Editing an antibody against a PRC-barrel domain protein

The target was a PRC-barrel domain protein from Methanobrevibacter cuticularis, possibly a single domain of it: MKASDLIGKDVIDGEGNTLGKVENLVIDEYSGVIKGIDVKEKPNLISSEVNPIIFRKINNITNIIKLKPEII

The starting binder was an antibody Fv: VH: EVQLVQSGAEVKKPGESLKISCQSSGYTSPRLKLGWVRQMPGKGLEWMGIIRVVKSKIRYSPSFQGQVTISADKSISTAYLQWSSLKASDTAMYYCVRKAGRPYANGFAYWGQGTLVTVSS VL: AIQLTQSPSSLSASVGDRVTITCRASQGDDYDIAWYQQKPGKAPKLLIYDNDTLESGVPSRFSGSGSGTDFTLTISSLQPEDFATYYCQQSYRNTVTFGGGTKVEIK

A model of the two together, with the target as the first chain:
């Protein structure tokens, strides 16, 4: 899978709510590892409320990105 | 810009009821979660529970299940912590906490100023 | 019940020292660990969340590491403003638990 294949995918939280679409990727500039994703937000959310989503919190990637359930 | 403003200090006697409050300002998210942390004098931090304000979905620490009531009023973005019958051992500082706004940040990025509750004969 | 053992309970250090504080969870894996600093008379301040992610505005001398049940907060070069009590927090299966705290004092 190319990193660009993630751009534009819908992101769904662990409760089934749509957060938005992948707009960008966040990398660790020292290791080159993808640390997270930035989502183009729905109009009623502020960027700091959603972004960045840490890549480790992704449950599965298909035609959509589904996040793990929140612990609390 | 986010602030958690708690109700003022309380001096109570054993057996009395109490409801303290925490209002989140500058925040309109349906994802708002507010929690409560106890700190007894000279002691560490104890998580009591958390509520998703809009949905009124509550999680209690096992240590506090049945000992307190957490509730919310979503119209004013406020959470409450309630005792039906206070004990001297409830004397503590009570902090209101909010997670970072990101859905998977499980740290408490925002803390209220604290509400000191003193319960003594 | 999940227990979170923090060590040491206190330590003495000098400005410029490398300080390491550990936090051990009693069970499991896949924890989300956070670290807090608390000064007397003040609410705790979030330093690290999600095991190793630095909170905005926190100096880069603070770092988190660890895996499984063992986690570490490191202060690479202790500063005068870093003398405080530090707490770890775990989040696991709808429950939050704090460690017992580590008081960092001037030597």
């Amino acid at each position: 899978m190319k990193a660009s294949d993630l751009i534009g995918k819908d992101v769904i939280d662990g409760e089934g709510n749509t957060l938005g679409k992948v707009e960008n990727l966040v990398i660790d500039e020292y290791s080159g590892v993808i640390k997270g994703i930035d989502v183009k937000e729905k109009p009623n959310l502020i960027s700091s409320e959603v972004n960045p989503i840490i890549f480790r919190k992704i449950n599965n990637i298909t035609n959509i990105i589904k996040l793990k359930p929140e612990i609390i | 810009e986010v602030q958690l403003v708690q109700s003022g200090a309380e001096v109570k006697k054993p057996g009395e009821s109490l409801k303290i409050s925490c209002q989140s300002s500058g925040y309109t998210s349906p994802r708002l979660k507010l929690g409560w942390v106890r700190q007894m004098p000279g002691k560490g931090l104890e998580w009591m529970g958390i509520i998703r304000v809009v949905k009124s979905k509550i999680r209690y620490s096992p240590s506090f299940q049945g000992q307190v009531t957490i509730s919310a009023d979503k119209s004013i973005s406020t959470a409450y912590l309630q005792w039906s019958s206070l004990k001297a051992s409830d004397t503590a500082m009570y902090y209101c906490v909010r997670k970072a706004g990101r859905p998977y940040a499980n740290g408490f990025a925002y803390w209220g100023q604290g509400t000191l509750v003193t319960v003594s004969s | 019940a999940i227990q979170l053992t923090q060590s040491p309970s206190s330590l003495s250090a000098s400005v410029g020292d490398r300080v390491t504080i550990t936090c051990r969870a009693s069970q499991g894996d896949d924890y989300d660990i956070a670290w807090y600093q608390q000064k007397p008379g003040k609410a705790p301040k979030l330093l690290i969340y999600d095991n190793d992610t630095l909170e905005s505005g926190v100096p880069s001398r603070f770092s988190g590491s660890g895996s499984g049940t063992d986690f570490t907060l490191t202060i690479s070069s202790l500063q005068p403003e870093d003398f405080a009590t530090y707490y770890c927090q775990q989040s696991y299966r709808n429950t939050v638990t704090f460690g017992g705290g580590t008081k960092v004092e001037i030597k």

Binder residues carry H: for the heavy chain or L: for the light chain, while unprefixed residues belong to the target. Each chain is numbered sequentially, not by an antibody scheme. All structures and binding effects here were computed, and none was measured.

The site mixed charged and hydrophobic surfaces. At the start, H:Arg31, H:Lys33 and H:Lys99 formed salt bridges with Glu70, while L:Asp32 and L:Asp50 faced the basic helical patch of Arg56 and Lys57. CDR-H3 lay across Glu49 to Pro52 and reached Leu67, and both chains gathered around the terminal Ile71 and Ile72. Each round was made from, and compared with, the working design, meaning the best so far.

Round 1 combined H:Y27M with H:K55N and was predicted to be harmless, with no real gain. H:Tyr27 had rested against Glu49 and hydrogen-bonded to it, and H:Lys55 had paired with Glu15. Methionine lacks the hydroxyl and asparagine the charge, but the variant could not be placed reliably on the target, so its contacts were unknown. The working design stayed unchanged.

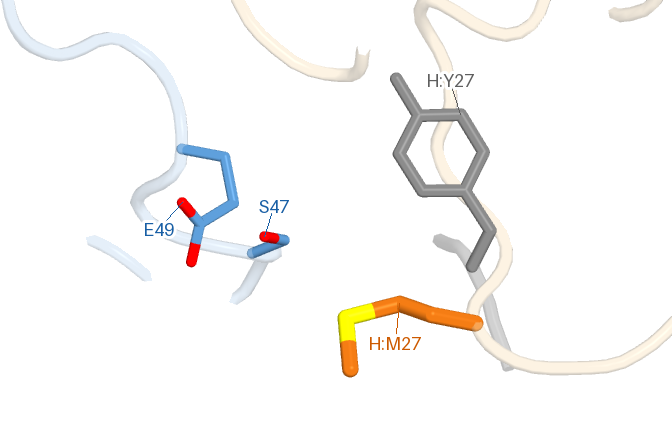
H:Y27M near Ser47 and Glu49, with the old side chain gray, the new one orange and target residues blue. Throughout, dashed lines are the polar contacts of just the one model drawn; only those that persist from model to model count as bonds in the text.

In round 2, H:R31K and H:K33R were predicted to be tolerated. H:Arg31 had bridged to Asp13 and Glu70, while H:Lys33 had engaged Glu70 and Ile72. Both edits preserved positive charge, which might explain the unchanged result, although the binding geometry was too uncertain to check. Neither was kept.

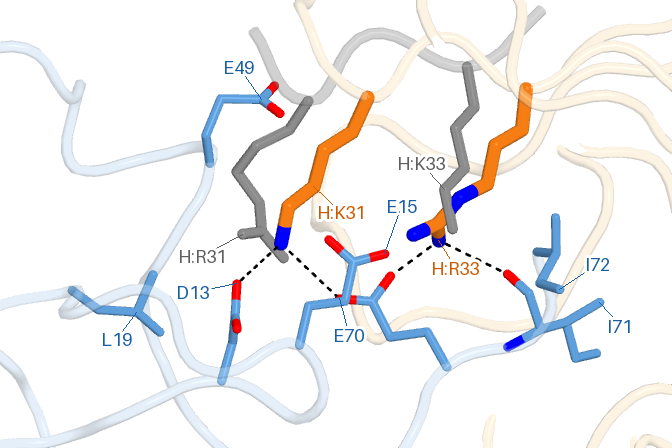
H:R31K and H:K33R with target residues including Asp13, Glu70 and Ile72.

Round 3 introduced L:N51Q and L:Y92W, a pair computed to be neutral. In CDR-L2, the longer glutamine turned a glancing contact with Arg56 into a hydrogen bond. In CDR-L3, tryptophan only brushed Ile71, as tyrosine had. A new hydrogen bond thus brought no evident benefit, and the pair was set aside.

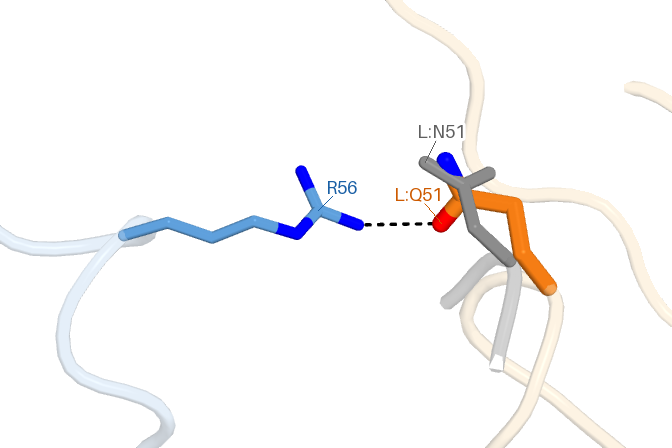
L:N51Q beside Arg56.

For round 4, H:N106Y and L:D50N were predicted to be harmless. Where H:Asn106 had made only light contact, tyrosine pressed against Lys57, Ile71 and Ile72 and hydrogen-bonded to the Ile71 backbone. Meanwhile L:Asn50 lay against Ile54 without the aspartate's salt bridge to Lys57, and L:Asn94 lost its backbone bond to Ile71. Gains and losses may have cancelled. The edits were not retained.

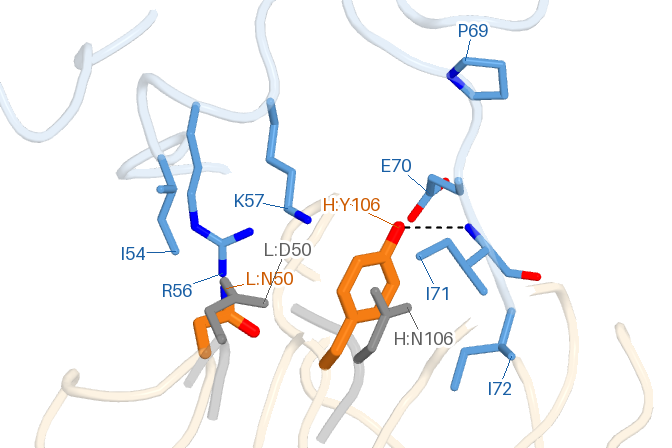
H:N106Y and L:D50N among target residues including Ile54, Lys57, Ile71 and Ile72.

Round 5 changed CDR-L3 with L:S91T, L:N94L and L:V96P, and the set was predicted to be tolerated. The original residues had held the target's tail, with L:Ser91 against Ile71, L:Asn94 bonded to its backbone and L:Val96 against Ile72. No dependable model of the new complex emerged to explain the result, and the working design stood.

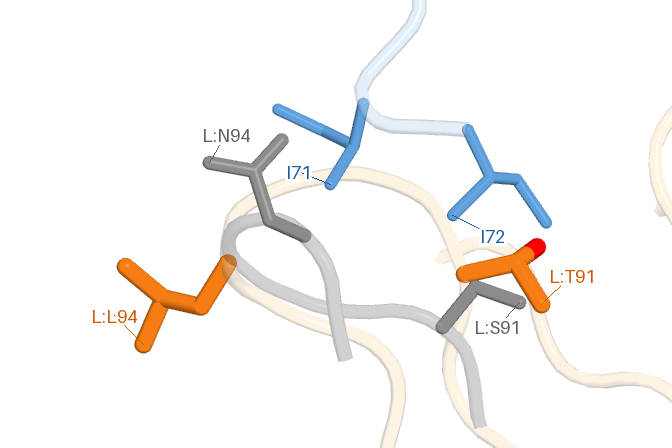
L:S91T and L:N94L near Ile71 and Ile72.

The edits of round 6, H:Y27N and H:N106D, were computed to make little difference. H:Asn27 gave up the tyrosine's hold on Glu49 but met Ile46 and hydrogen-bonded to Ser48, perhaps an even trade. H:Asp106 remained at the fringe of Lys57, Ile71 and Ile72, so its charge found no firm partner. Both were dropped.

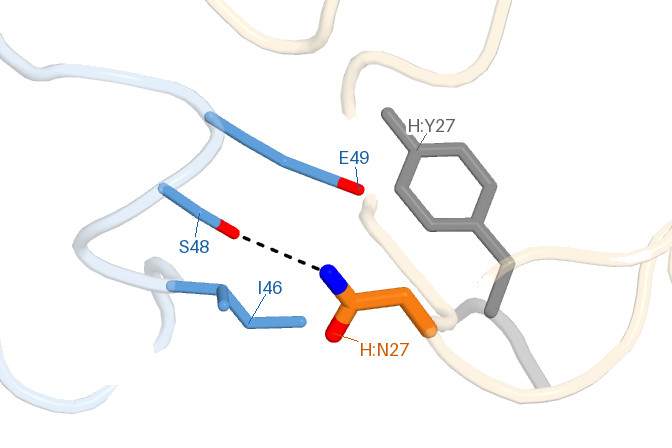
H:Y27N with Ile46, Ser48 and Glu49.

Round 7 brought H:G101R, H:P103I and L:T53N, which together were predicted to be helpful. H:Pro103 had rested on Val50, whereas isoleucine lay against Glu49 and Glu70 and made a main-chain hydrogen bond with Glu49. Unlike proline, isoleucine has a backbone NH to donate, a plausible source of the gain, although no edit was tested alone. H:Arg101 settled against Ser48, which glycine had only grazed, and L:Asn53 remained peripheral. The salt bridges from H:Arg31 to Asp13 and from H:Lys99 to Glu70 disappeared. All three edits entered the working design.

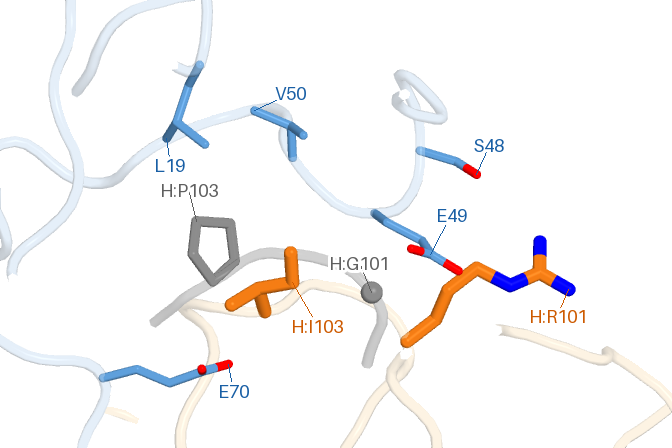
H:P103I and H:G101R near Leu19, Ser48, Glu49, Val50 and Glu70.

In round 8, H:A105I and L:Y31L were computed to be favorable. H:Ile105 just reached Ile54, where alanine had made no lasting contact, and L:Leu31 only skimmed Arg56, to which the tyrosine's backbone had been bonded. Nearby, H:Ile103 gained contact with Val50, and H:Tyr104 formed hydrogen bonds to the backbones of Gly14 and Lys68, although H:Lys33 lost its bridge to Glu70. The benefit may have been indirect, through better seating of CDR-H3. Both edits were carried forward.

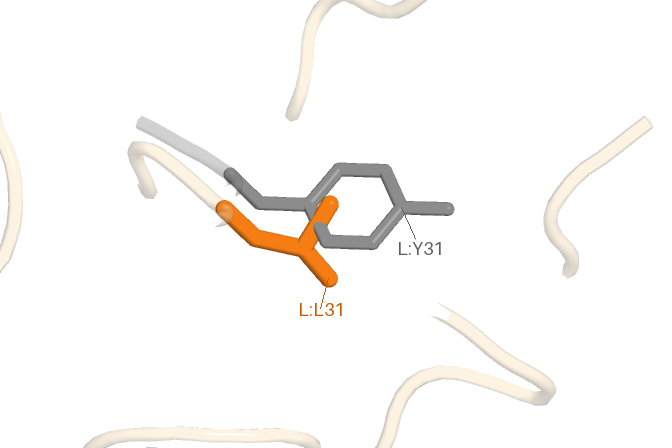
L:Y31L, with no target residue close enough to be drawn.

Round 9 paired H:R102I with H:Y104F and was predicted to be harmful. H:Arg102 had lain against Glu49 and Pro52 and bonded to the Pro52 backbone, while isoleucine engaged only Glu49. H:Tyr104 had hydrogen-bonded to Gly14, Lys57, Lys68 and Glu70. Phenylalanine, which lacks the hydroxyl, kept none of these bonds and sat against Leu19, Ile53 and Leu67. Hydrophobic contact apparently could not replace the polar anchoring lost across the two positions. The pair was discarded.

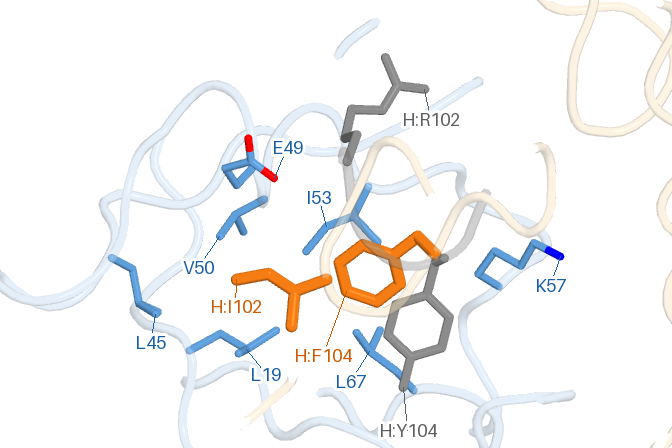
H:Y104F and H:R102I with target residues including Leu19, Glu49, Ile53 and Leu67.

Round 10 tried H:K57I and L:N94I, and these were predicted to be advantageous. Heavy-chain position 57, in CDR-H2, had no persistent target contact before or after. L:Ile94 stayed at the edge of Ile71 and Ile72, like the asparagine before it. Isoleucine is chemically suited to such neighbors, but the contacts did not explain the gain. Both edits joined the working design.

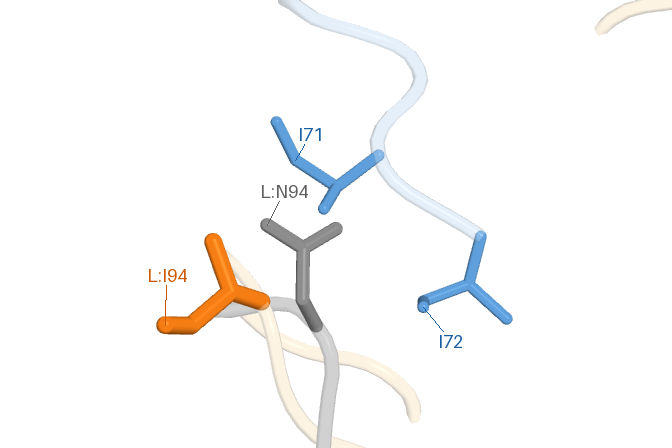
L:N94I beside Ile71 and Ile72.

In round 11, H:R52K and H:Y104G were predicted to be severely damaging. H:Lys52 preserved the arginine's salt bridge with Glu15. Glycine, however, removed the ring that had spanned Asp13, Lys57, Leu67, Lys68 and Glu70, leaving only a backbone bond to Lys57. The missing tyrosine was the likelier cause, and renewed bridges from H:Arg31 and H:Lys33 to Glu70 did not make up the loss. Neither edit was kept.

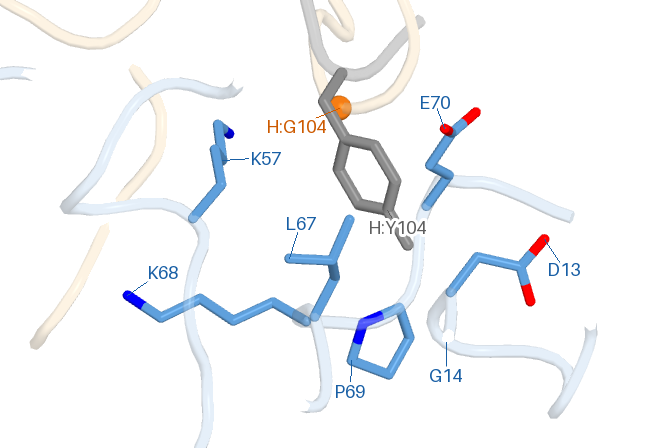
H:Y104G among target residues including Asp13, Gly14, Lys57, Leu67, Lys68 and Glu70.

H:R102Y and H:I105F, the edits of round 12, were computed to be strongly unfavorable. H:Tyr102 retained the arginine's contacts with Asn51 and Pro52 but not Glu49, and H:Phe105 lost the isoleucine's slight touch on Ile54. Between them, H:Ile103 left Val50, and H:Tyr104 lost its hydrogen bonds to Gly14 and Glu70. The added aromatic rings may have unsettled the loop. The working design was left as it was.

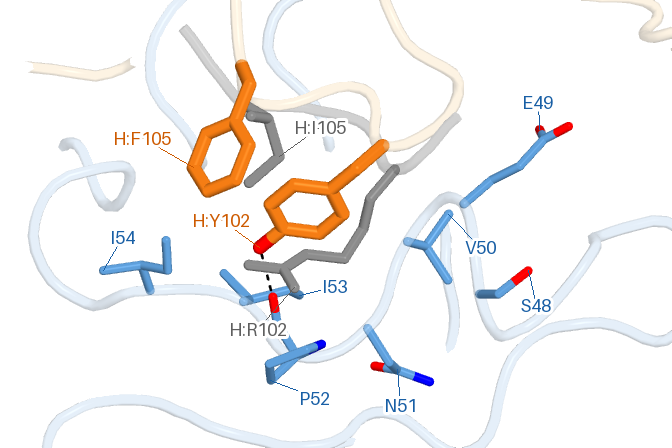
H:R102Y and H:I105F along the target stretch from Ser48 to Ile54.

Round 13 made H:P30R and H:G107A, a combination predicted to be helpful. Neither residue at heavy-chain position 30 held a stable target contact, and H:Ala107 added only a faint one with Ile72. Elsewhere, H:Ser29 regained its hydrogen bond to Glu49, and H:Arg31 and H:Ile103 re-engaged Glu70, while H:Trp47 and H:Ile50 left Ile72. Removing a proline frees a backbone and replacing a glycine restricts one, so altered loop shape was a possible cause. Both edits were adopted.

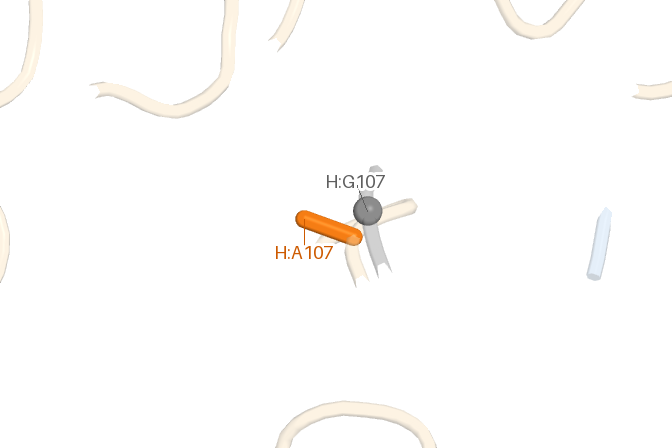
H:G107A, with no target residue near enough to be shown.

Round 14, with H:R101N and L:D32F, was predicted to be very harmful. Heavy-chain position 101 merely grazed Glu49 either way. L:Phe32 lay against Arg56 and Lys57 but could not reproduce the aspartate's salt bridge with Lys57, suggesting that this patch preferred a countercharge there. H:Arg102 also lost contact with Asn51 and Pro52, so a disturbed CDR-H3 may have shared the blame. The edits were rejected.

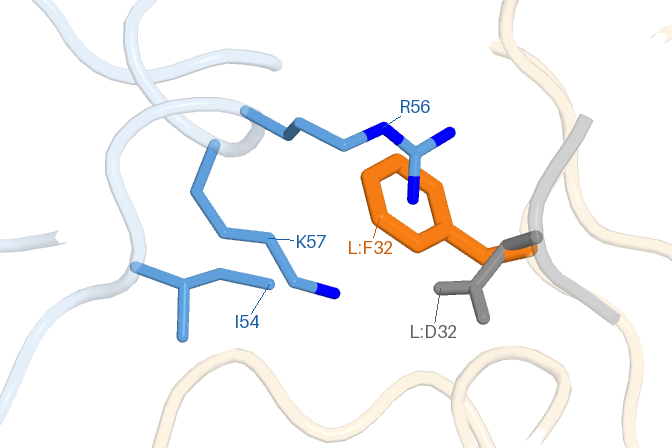
L:D32F near Ile54, Arg56 and Lys57.

In round 15, H:R30A, H:K33Y and H:I103P were computed to be highly unfavorable. H:Ala30 stayed clear of the target, as the arginine had. H:Tyr33 still met Ile72 but lacked the lysine's hydrogen bond to its backbone. Restoring H:Pro103 removed the main-chain bond with Glu49 and loosened contact with Val50 and Glu70. This fitted the reading of round 7, though again the edit was not isolated. None of the three was retained.

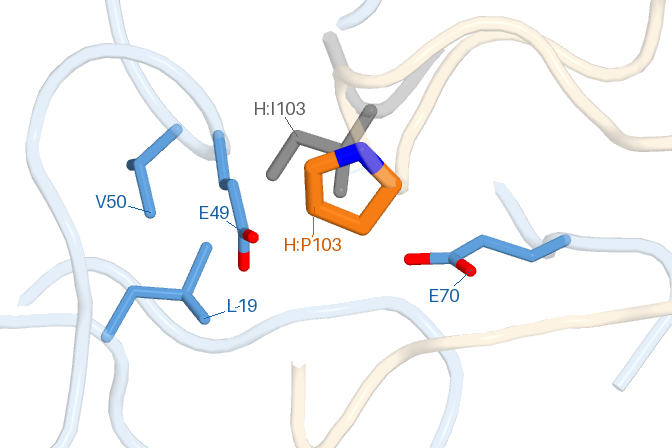
H:I103P with Leu19, Glu49, Val50 and Glu70.

For round 16, L:S91T and L:R93E were predicted to be tolerated, without improvement. Threonine, larger by a methyl group, extended the serine's contact with Ile71 to include Ile72. Light-chain position 93 only brushed Ile71 with either charge, which may explain why the reversal was accepted. The working design did not change.

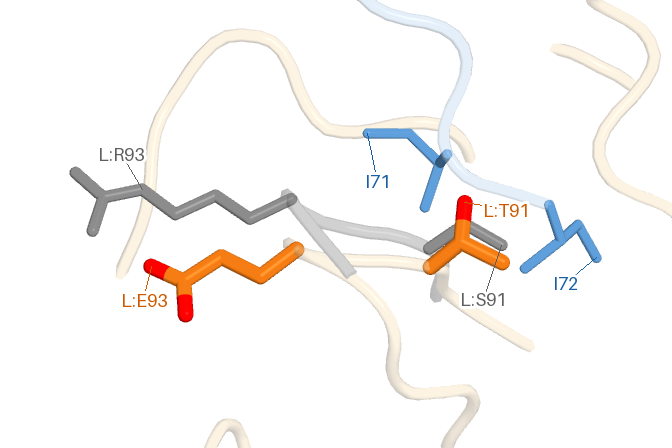
L:S91T and L:R93E beside Ile71 and Ile72.

Round 17 combined H:S29N and H:Y104M and was predicted to be severely damaging. H:Asn29 kept the serine's hydrogen bond to Glu49. Methionine still lay against Lys57 and Leu67 and made a backbone bond to Lys57, but the tyrosine's bonds to Gly14, Lys68 and Glu70 were gone. As with phenylalanine and glycine, the result suggested that this position needed both a ring and a hydroxyl. The pair was set aside.

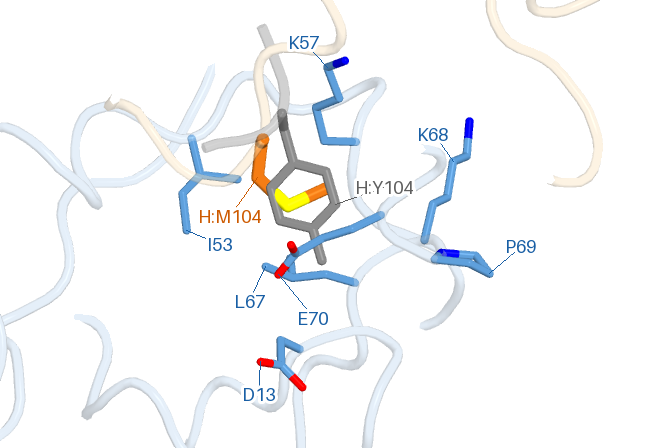
H:Y104M with target residues including Lys57, Leu67, Lys68 and Glu70.

In round 18, H:S29M and H:K99V were computed to be unfavorable. Methionine could not make the serine's hydrogen bond to Glu49, and H:Tyr27 lost its hold on that residue too. H:Val99 touched Ile72 as lysine had, but removed a positive charge near the target's acidic end. Either change could have been responsible, and neither was kept.

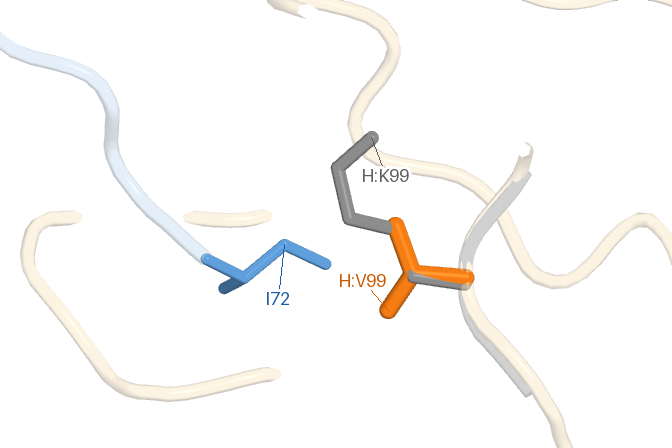
H:K99V next to Ile72.

The best design overall was the one from round 13. It carried H:P30R, H:K57I, H:G101R, H:P103I, H:A105I, H:G107A, L:Y31L, L:T53N and L:N94I, and was predicted to be far better than the start, with a confidently modelled interface.

Its sequence was: VH: EVQLVQSGAEVKKPGESLKISCQSSGYTSRRLKLGWVRQMPGKGLEWMGIIRVVKSIIRYSPSFQGQVTISADKSISTAYLQWSSLKASDTAMYYCVRKARRIYINAFAYWGQGTLVTVSS VL: AIQLTQSPSSLSASVGDRVTITCRASQGDDLDIAWYQQKPGKAPKLLIYDNDNLESGVPSRFSGSGSGTDFTLTISSLQPEDFATYYCQQSYRITVTFGGGTKVEIK

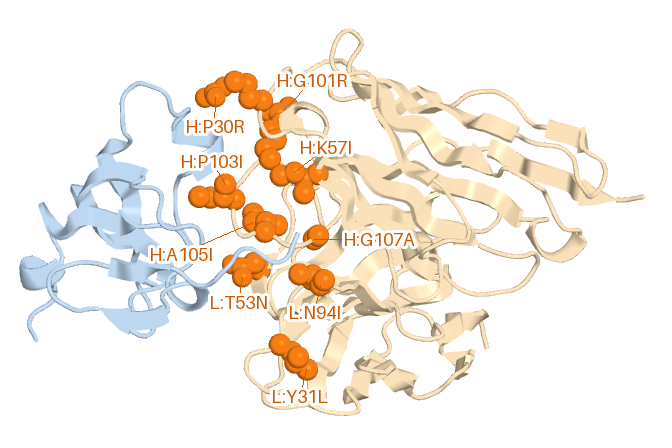
The whole final complex, with the target pale blue, the binder pale orange and side chains differing from the start as orange spheres.

Because edits always came in groups, the lessons for single positions remained inferences. Above all, the predictions favored a well-seated CDR-H3. H:Tyr104 supplied a ring against Lys57, Leu67 and Glu70 and hydrogen bonds to the backbones of Gly14 and Lys68. H:Ile103 offered a hydrophobic side chain to Val50 and a main-chain bond to Glu49, while H:Arg102 lay along Asn51 and Pro52.

Around this core, the predictions favored acidic residues facing Arg56 and Lys57, especially L:Asp32, supported by L:Asp30 and L:Asp50. Glu49 was served by hydrogen-bond donors at H:Tyr27 and H:Ser29, and Glu70 by the positive charge of H:Arg31. The tail of Ile71 and Ile72 was enclosed by H:Lys33, H:Lys99, H:Asn106, H:Phe108, L:Ser91 and L:Val96, which combined nonpolar surface with hydrogen bonds to the Ile72 backbone.

The predictions argued against replacing H:Tyr104, restoring proline at heavy-chain position 103, placing aromatic rings at heavy-chain positions 102 and 105 together, and putting hydrophobic residues in place of L:Asp32 or H:Ser29. Extra salt bridges to Glu70 did not rescue designs whose CDR-H3 had lost its anchoring, so the predictions favored securing that loop first.